# Reshaping a minibinder against an ascorbate-specific EIIA protein

The target is the ascorbate-specific PTS system EIIA component from Bacillota, part of a phosphate relay that drives nutrient uptake.

Target sequence: MSEAIDWQDSIVKAGNILLSHQDIKGRYIEAMIQKVKDYGQYIVIAPGIAMPHARPEEGALRTSVAIMTLKEPVVFGHRQNDPVRIIICLAAVDNSAHLEALSDIADIFGDQEKLESILCQTDAEGIYDLLV

Our starting binder, a 93-residue helical miniprotein: SKIKEELREFAKELEKEYKKYKKLKKKDKDEAIEALKAFRSRYMKFFLRMFGGNEVNARFFIFLFHYYFDSDDGDILEEIMDLFEKEIEKFNQ

Predicted structure:
Amino acid sequence: MSEAIDWQDSIVKAGNILLSHQDIKGRYIEAMIQKVKDYGQYIVIAPGIAMPHARPEEGALRTSVAIMTLKEPVVFGHRQNDPVRIIICLAAVDNSAHLEALSDIADIFGDQEKLESILCQTDAEGIYDLLV
Amino acid sequence: SKIKEELREFAKELEKEYKKYKKLKKKDKDEAIEALKAFRSRYMKFFLRMFGGNEVNARFFIFLFHYYFDSDDGDILEEIMDLFEKEIEKFNQ
Repeated sequence: MSEAIDWQDSIVKAGNILLSHQDIKGRYIEAMIQKVKDYGQYIVIAPGIAMPHARPEEGALRTSVAIMTLKEPVVFGHRQNDPVRIIICLAAVDNSAHLEALSDIADIFGDQEKLESILCQTDAEGIYDLLV
Repeated sequence: SKIKEELREFAKELEKEYKKYKKLKKKDKDEAIEALKAFRSRYMKFFLRMFGGNEVNARFFIFLFHYYFDSDDGDILEEIMDLFEKEIEKFNQ
């Protein structure tokens, strides 16, 4: 589990997982944060779950996902789904890869048993997966 | 079918709103952002109806909506609508 001081820090830390695998440029993290600043907390899609993302041309180098759990939840400002404990950070190199990855993630969110299993199993620094 | 026809009408409206958004964004970015937020709120009822009131599925398509509006040329509309139709069919089976 990871520690974050606020929602912005949580996106930085989740994005750093992808950055450390060279899946994104640093500006991708900045782009993800800017989407929330501009458009609000639409990325908090389910109770306790935020899915920050940016466009492929904003610095994605490989298609991958990081799932990070927080020791202490953070507030994004979403009336119904706060506080957030799970950050799912997605990078995709083109639109088709992005939409395919989103569909796969949506299937996980639609299954509470899969979601609870992820919460119970994520004891370390988070989960990383290269999506080809 | 009636769902397919509704999705076709939604796609036409979405393309109109995309063009308006891009035009407005060149003129006034803050006003464009507020217009997109208002449009998002307006279509939440439509998404909820398509998914029988399921908010997670509806919010997923709010994501796709934002993703489309962020695109430079809007050429992903067909892919988004194909995914939308696929997920509605899975939900209603």

The target's site combines a helix carrying D38 and Y39, loops running through Y42, I45, M51 and R55, and a helical stretch from N95 to F109. The binder lays its third helix across the middle, flanked by its second and fourth. None of these binders has been made or tested, so every structure and outcome is a prediction.

## V56W

Binder V56, on helix 3, rests against target A46. Swapping it for tryptophan weakens the modelled interaction.

The indole reaches target I45, A46, A106, F109 and G110 and hydrogen bonds to the A106 backbone, but binder R59 loses its hydrogen bond to target H78. The bulk may disturb its neighbors, so we keep valine.

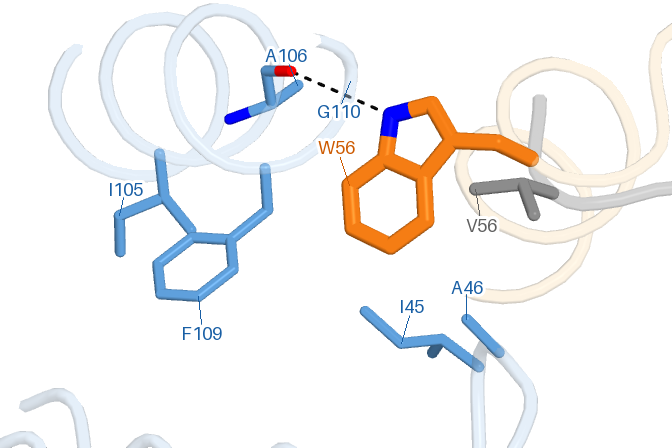
V56W near target I45, A46, A106 and F109, with the old side chain gray, the new one orange and target residues blue. Each close-up shows one of several predicted models, with close polar atoms joined by dashes; some don't hold up in repeat predictions, and the text doesn't count them.

## E55Q

Binder E55 only grazes target Q80. Glutamine, similar in shape but uncharged, leaves computed binding about level.

It sits just as loosely against Q80, suggesting that the negative charge contributes little. The starting design remains the running best.

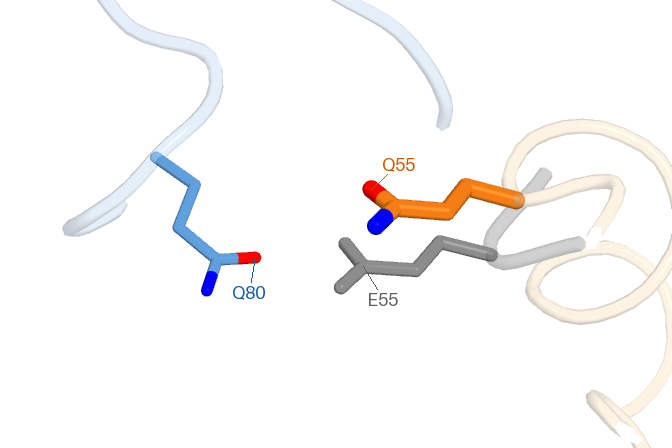
E55Q beside target Q80.

## F60L

Binder F60 lies on target L102 and A106. With leucine here, the mutant comes out ahead in the prediction and becomes the running best.

Leucine keeps only the A106 contact, but binder V56 now reaches target F109, I62 meets target Y42, and D70 hydrogen bonds to target Y39. Although helix 4 gives up some contact, the smaller hydrophobic group may let helix 3 settle more comfortably.

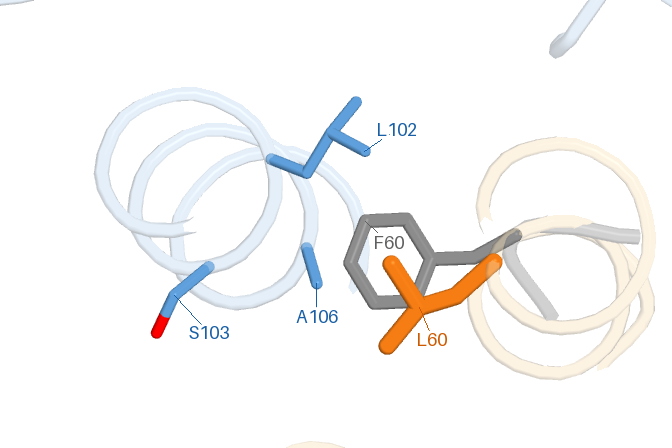
F60L with target L102, S103 and A106.

## I33Y

On helix 2, binder I33 nestles against target D38 and Y39. Substituting tyrosine brings a large predicted loss.

No reliable bound arrangement emerges, so there are no contacts to interpret. The ring may be awkward in a space that suits isoleucine, which stays.

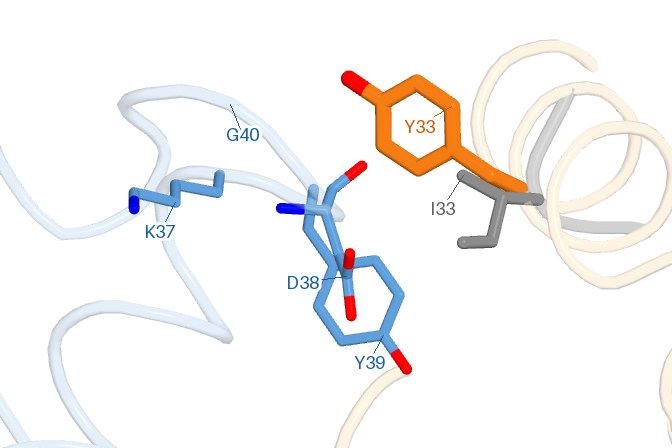
I33Y overlaid on the earlier design's pose, near target D38 and Y39.

## Y67F

Binder Y67 touches target R55, P56, N95 and H98, with a hydrogen bond to N95 and another from its backbone to R55. Removing its hydroxyl makes little difference to predicted binding.

Phenylalanine loses the N95 hydrogen bond, keeps the rest and adds target L99. The ring seems to do most of the work. The running best is unchanged.

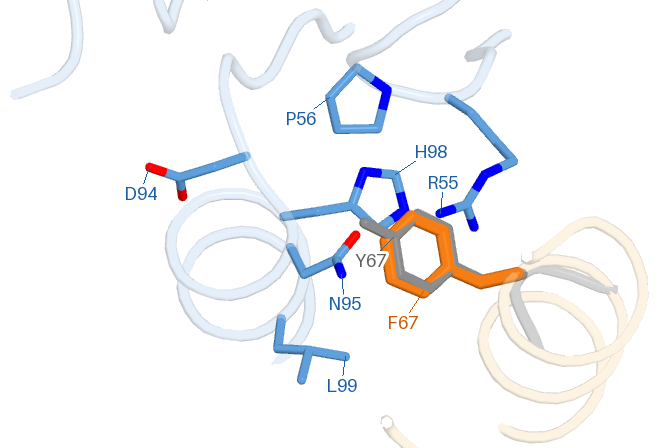
Y67F among target R55, P56, N95, H98 and L99.

## I33Y, V56T and Y67F

This mutant alters binder I33 (against target D38 and Y39), V56 (against A46 and F109) and Y67 (between R55 and H98). Computed binding drops sharply, and the trio is set aside.

The complex cannot be placed with confidence. I33Y is the likeliest cause, having done the same alone, while the effect of V56T cannot be separated out.

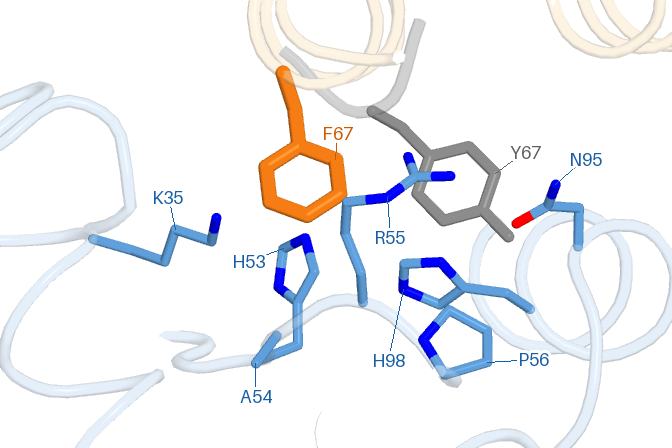
The Y67F substitution of this mutant, with target R55, P56, N95 and H98.

## K37R

Binder K37 leans on target Y39 and hydrogen bonds to the D38 backbone. Arginine puts the design behind in the prediction.

The hydrogen bond survives, but the Y39 contact goes. Lysine's slim hydrocarbon chain probably lies against that ring more easily, so we retain it.

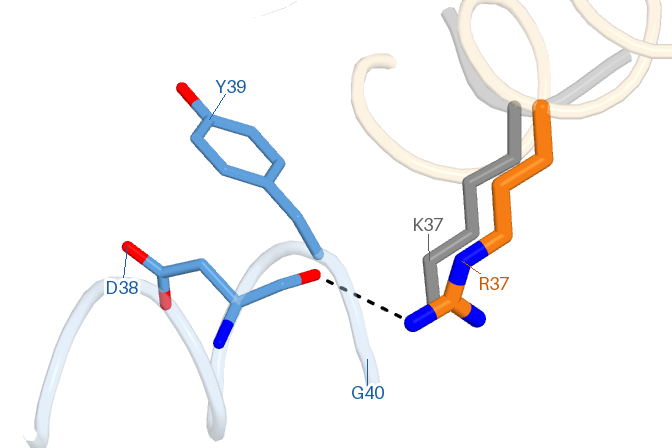
K37R beside target D38, Y39 and G40.

## H66R

Binder H66 sits against target Y39 and Y42. With arginine in its place, the modelled interaction gets much weaker.

The binder's position is left uncertain. A long, positively charged side chain may fit poorly beside these tyrosines, and the substitution is dropped.

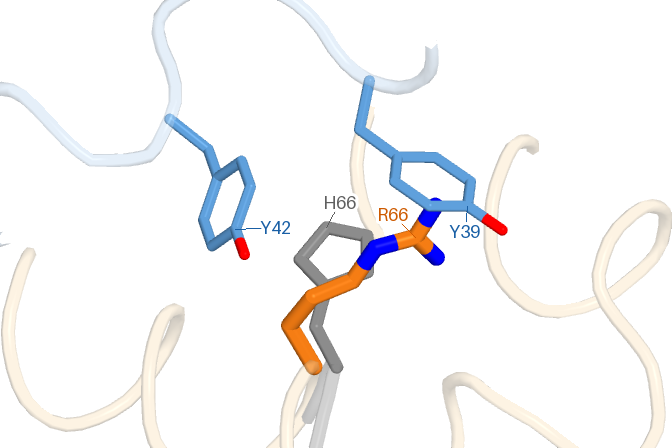
H66R with target Y39 and Y42.

## F63Y

Binder F63 occupies the heart of the site, touching target Y42, I43, I45, M51, H53 and L102. Tyrosine yields neither a predicted gain nor a loss.

It hydrogen bonds to target H53 and the M51 backbone, but lets go of I45, and binder D70 parts from target Y39. The new bonds may merely repay the cost of burying a hydroxyl. F63 stays for now.

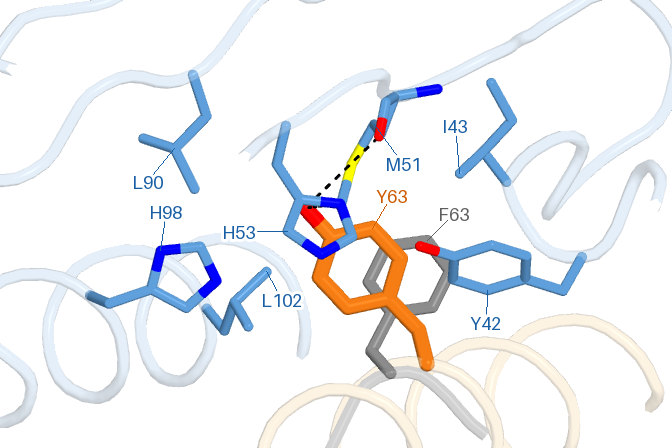
F63Y amid target Y42, I43, M51, H53 and L102.

## S71W

Binder S71, in a loop, just brushes target R55. Installing tryptophan sends computed binding steeply down.

The indole touches target R55, N95 and H98 and hydrogen bonds to N95. However, binder Y67 loses both its packing and its backbone hydrogen bond with R55. The newcomer apparently competes for space that Y67 already uses well, so serine remains.

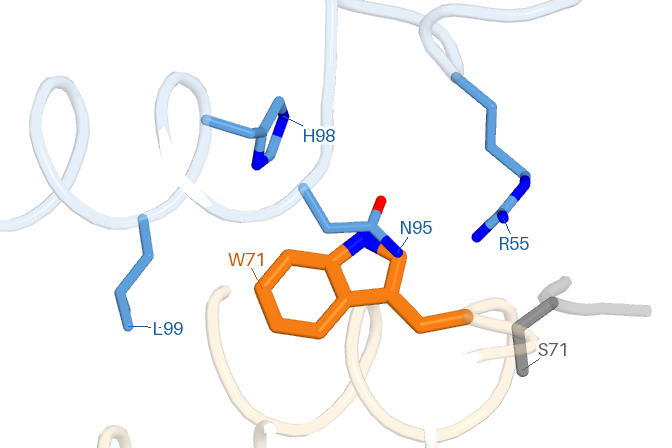
S71W near target R55, N95, H98 and L99.

## E55K

Next, binder E55, at the fringe of target Q80, has its charge reversed. The mutant falls far behind in the prediction and is discarded.

There is no trustworthy model of the complex. Since glutamine was tolerated, the added positive charge is a plausible cause, though the contacts cannot confirm it.

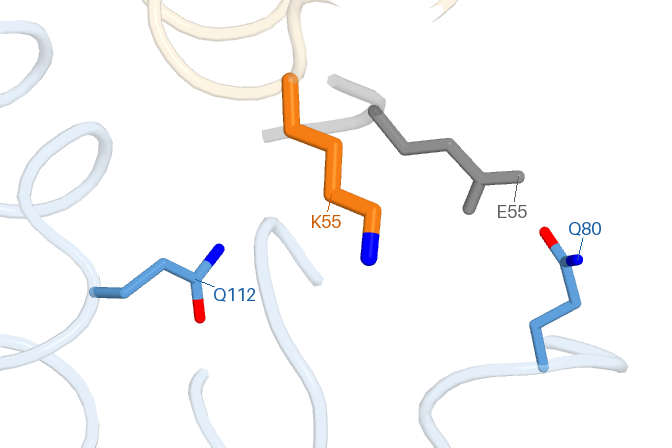
E55K superimposed on the earlier design's pose, with target Q80 and Q112.

## R40N

Binder R40 hydrogen bonds to the backbone of target Y39. Shortening it to asparagine produces a large predicted loss.

Asparagine touches target Y42 but lacks that bond. Binder K37 also loses its hold on target D38 and Y39, and binder D70 its hydrogen bond to Y39. Arginine's reach seems to secure this whole corner, and we keep it.

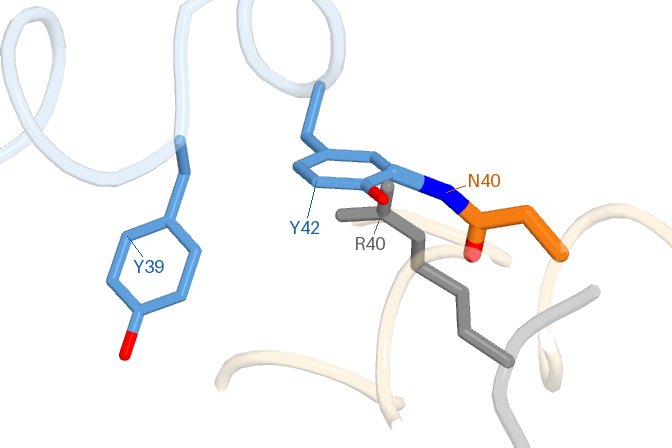
R40N beside target Y39 and Y42.

## F63V, Y67F and E79Q

These substitutions affect binder F63 in the central pocket, Y67 between target R55 and H98, and E79, which skims target L99. Computed binding goes up, and all three enter the running best.

V63 still touches target Y42, M51, H53 and L102, but not I43 or I45. F67 keeps its packing without the N95 hydrogen bond, while Q79 hydrogen bonds to target S96 and rests on L99. Y67F was neutral alone, which hints at a roomier center or the new amide, but no single substitution can claim the credit.

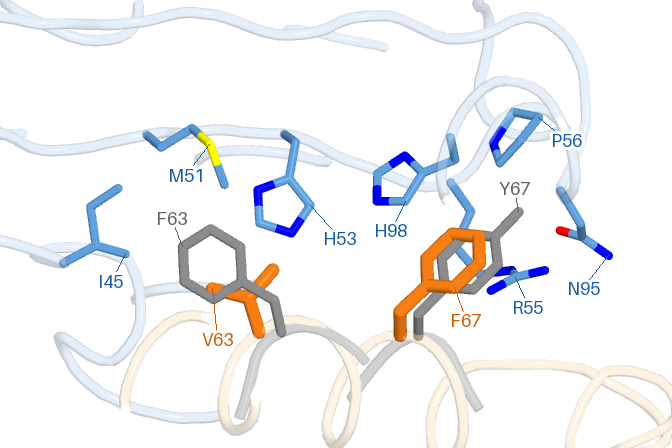
Y67F and F63V with target I45, M51, H53, R55 and H98.

## I33N, L60K and F67V

Here the changes fall on binder I33 (against target D38 and Y39), L60 (against I45 and A106) and F67 (against R55, P56, N95 and H98). The modelled interaction becomes far weaker, and none is kept.

N33 makes no lasting contact. K60 hydrogen bonds to target S103 and forms a salt bridge with D107, but leaves I45. V67 reaches only target H98 and L99. The new polar bonds probably cannot offset so much lost packing, though the blame cannot be divided.

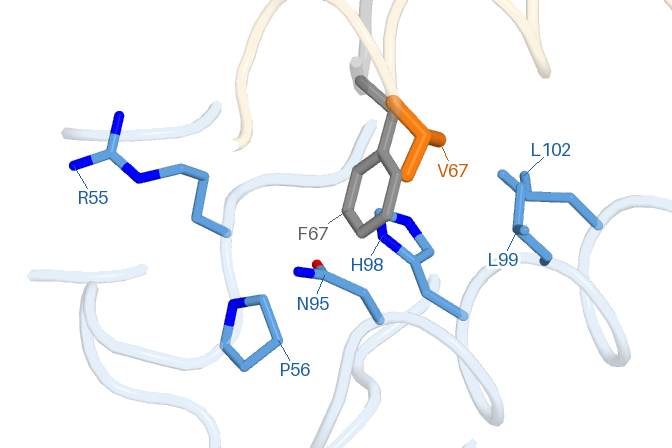
The F67V substitution with target R55, P56, H98 and L99.

## I33P, R59E and K90Q

Besides replacing binder I33 at target D38 and Y39, this mutant changes R59, which touches target I45 and hydrogen bonds to H78 and Q80, and K90, which pairs with target D107. The result is a heavy predicted loss, so the running best stands.

No dependable binding geometry appears. Proline could distort helix 2, glutamate cannot donate arginine's hydrogen bonds, and glutamine cannot form a salt bridge. Any of these might contribute.

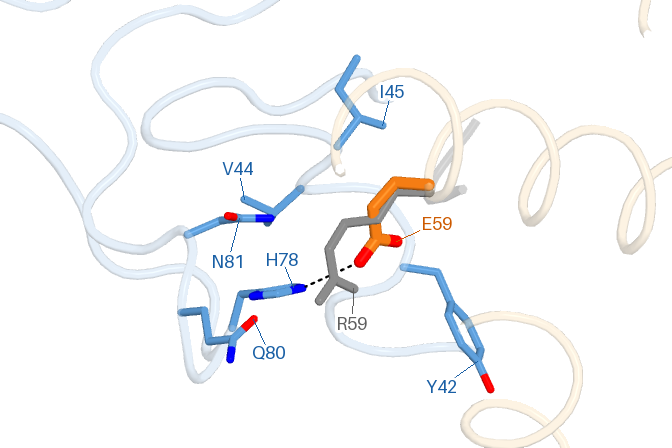
The R59E substitution near target I45, H78 and Q80.

## I33Y on the updated binder

Binder I33, still against target D38 and Y39, again becomes tyrosine, now alongside V63, F67 and Q79. This version comes out behind in the prediction.

Tyrosine keeps both contacts and hydrogen bonds to the Y39 backbone. But binder R40 loses its own bond to that backbone, and binder K37 slips off Y39. The ring appears to crowd out useful neighbors, so isoleucine stays.

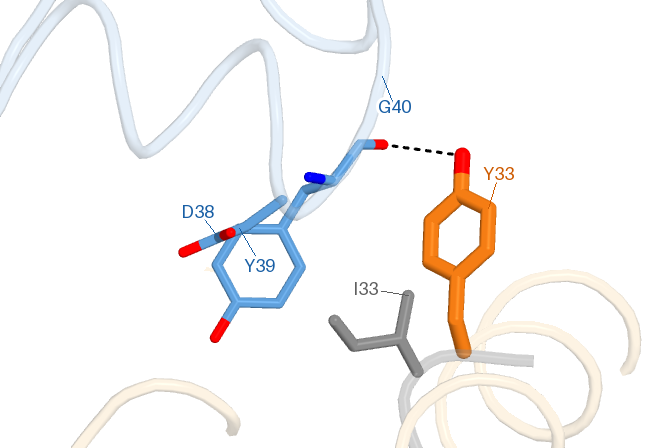
I33Y with target D38, Y39 and G40.

## H66N

Binder H66, against target Y39 and Y42, now becomes asparagine. The modelled interaction gets stronger, and this is the new running best.

Asparagine touches the same tyrosines. Elsewhere, binder L60 takes over from V63 at target M51, and binder D70 gains a salt bridge to target R55. Taken with the arginine result, this suggests that a compact, neutral side chain lets the helix seat better.

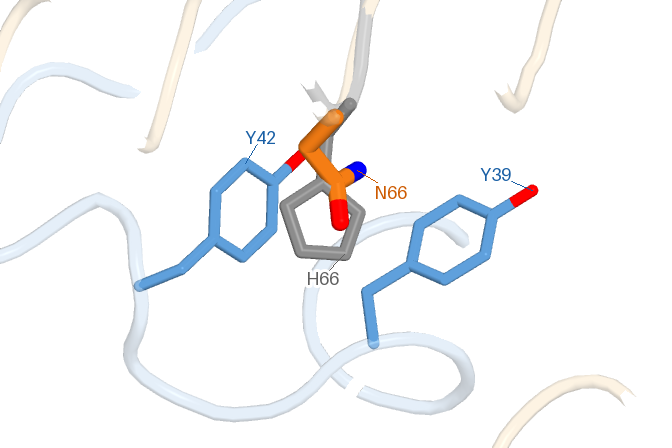
H66N beside target Y39 and Y42.

## N57L

Binder N57 lies at the edge of target A106. Leucine leaves predicted binding essentially where it was.

It does pack against A106, but this peripheral contact seems to add little, and asparagine is retained.

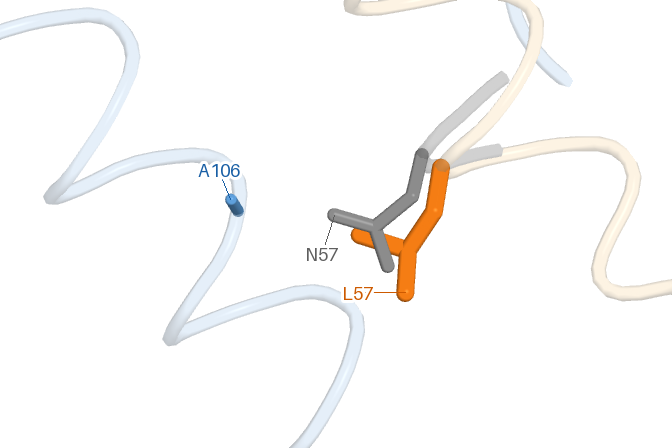
N57L next to target A106.

## The final design

The best design overall carries F60L, F63V, H66N, Y67F and E79Q. It comes out far ahead of the start in the prediction, with a confidently modelled interface.

Final sequence: SKIKEELREFAKELEKEYKKYKKLKKKDKDEAIEALKAFRSRYMKFFLRMFGGNEVNARLFIVLFNFYFDSDDGDILEQIMDLFEKEIEKFNQ

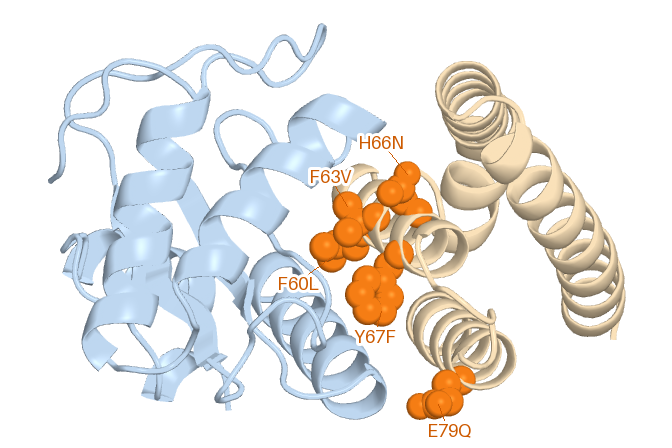
The whole final complex, with the target pale blue, the binder pale orange and the side chains that differ from the start as orange spheres.

## What this target wants

In the center, the predictions favor modest side chains on binder helix 3: valine at 56 against target F109, leucine at 60 against I45, M51, I105 and A106, and asparagine at 66 beside Y39 and Y42. Valine serves at 63, though it was only tried with other substitutions. Position 67 appears to suit an aromatic ring between target R55 and H98, with the hydroxyl optional.

Around target D38 and Y39, the models prefer the binder's original I33, K37 and R40, which combine hydrocarbon packing with a backbone hydrogen bond. The final model also has binder R59 bonding to target H78 and Q80, D70 to K35 and R55, Q79 to S96, and K90 to D107, while binder L64 and helix 4 cover target L99. These roles were not tested individually.

The predictions argue against large rings at binder positions 33, 56 and 71, lysine at 55, arginine at 37 or 66, and asparagine at 40. On this surface, an extra contact seems to be a poor trade when it displaces one that a neighbor already makes.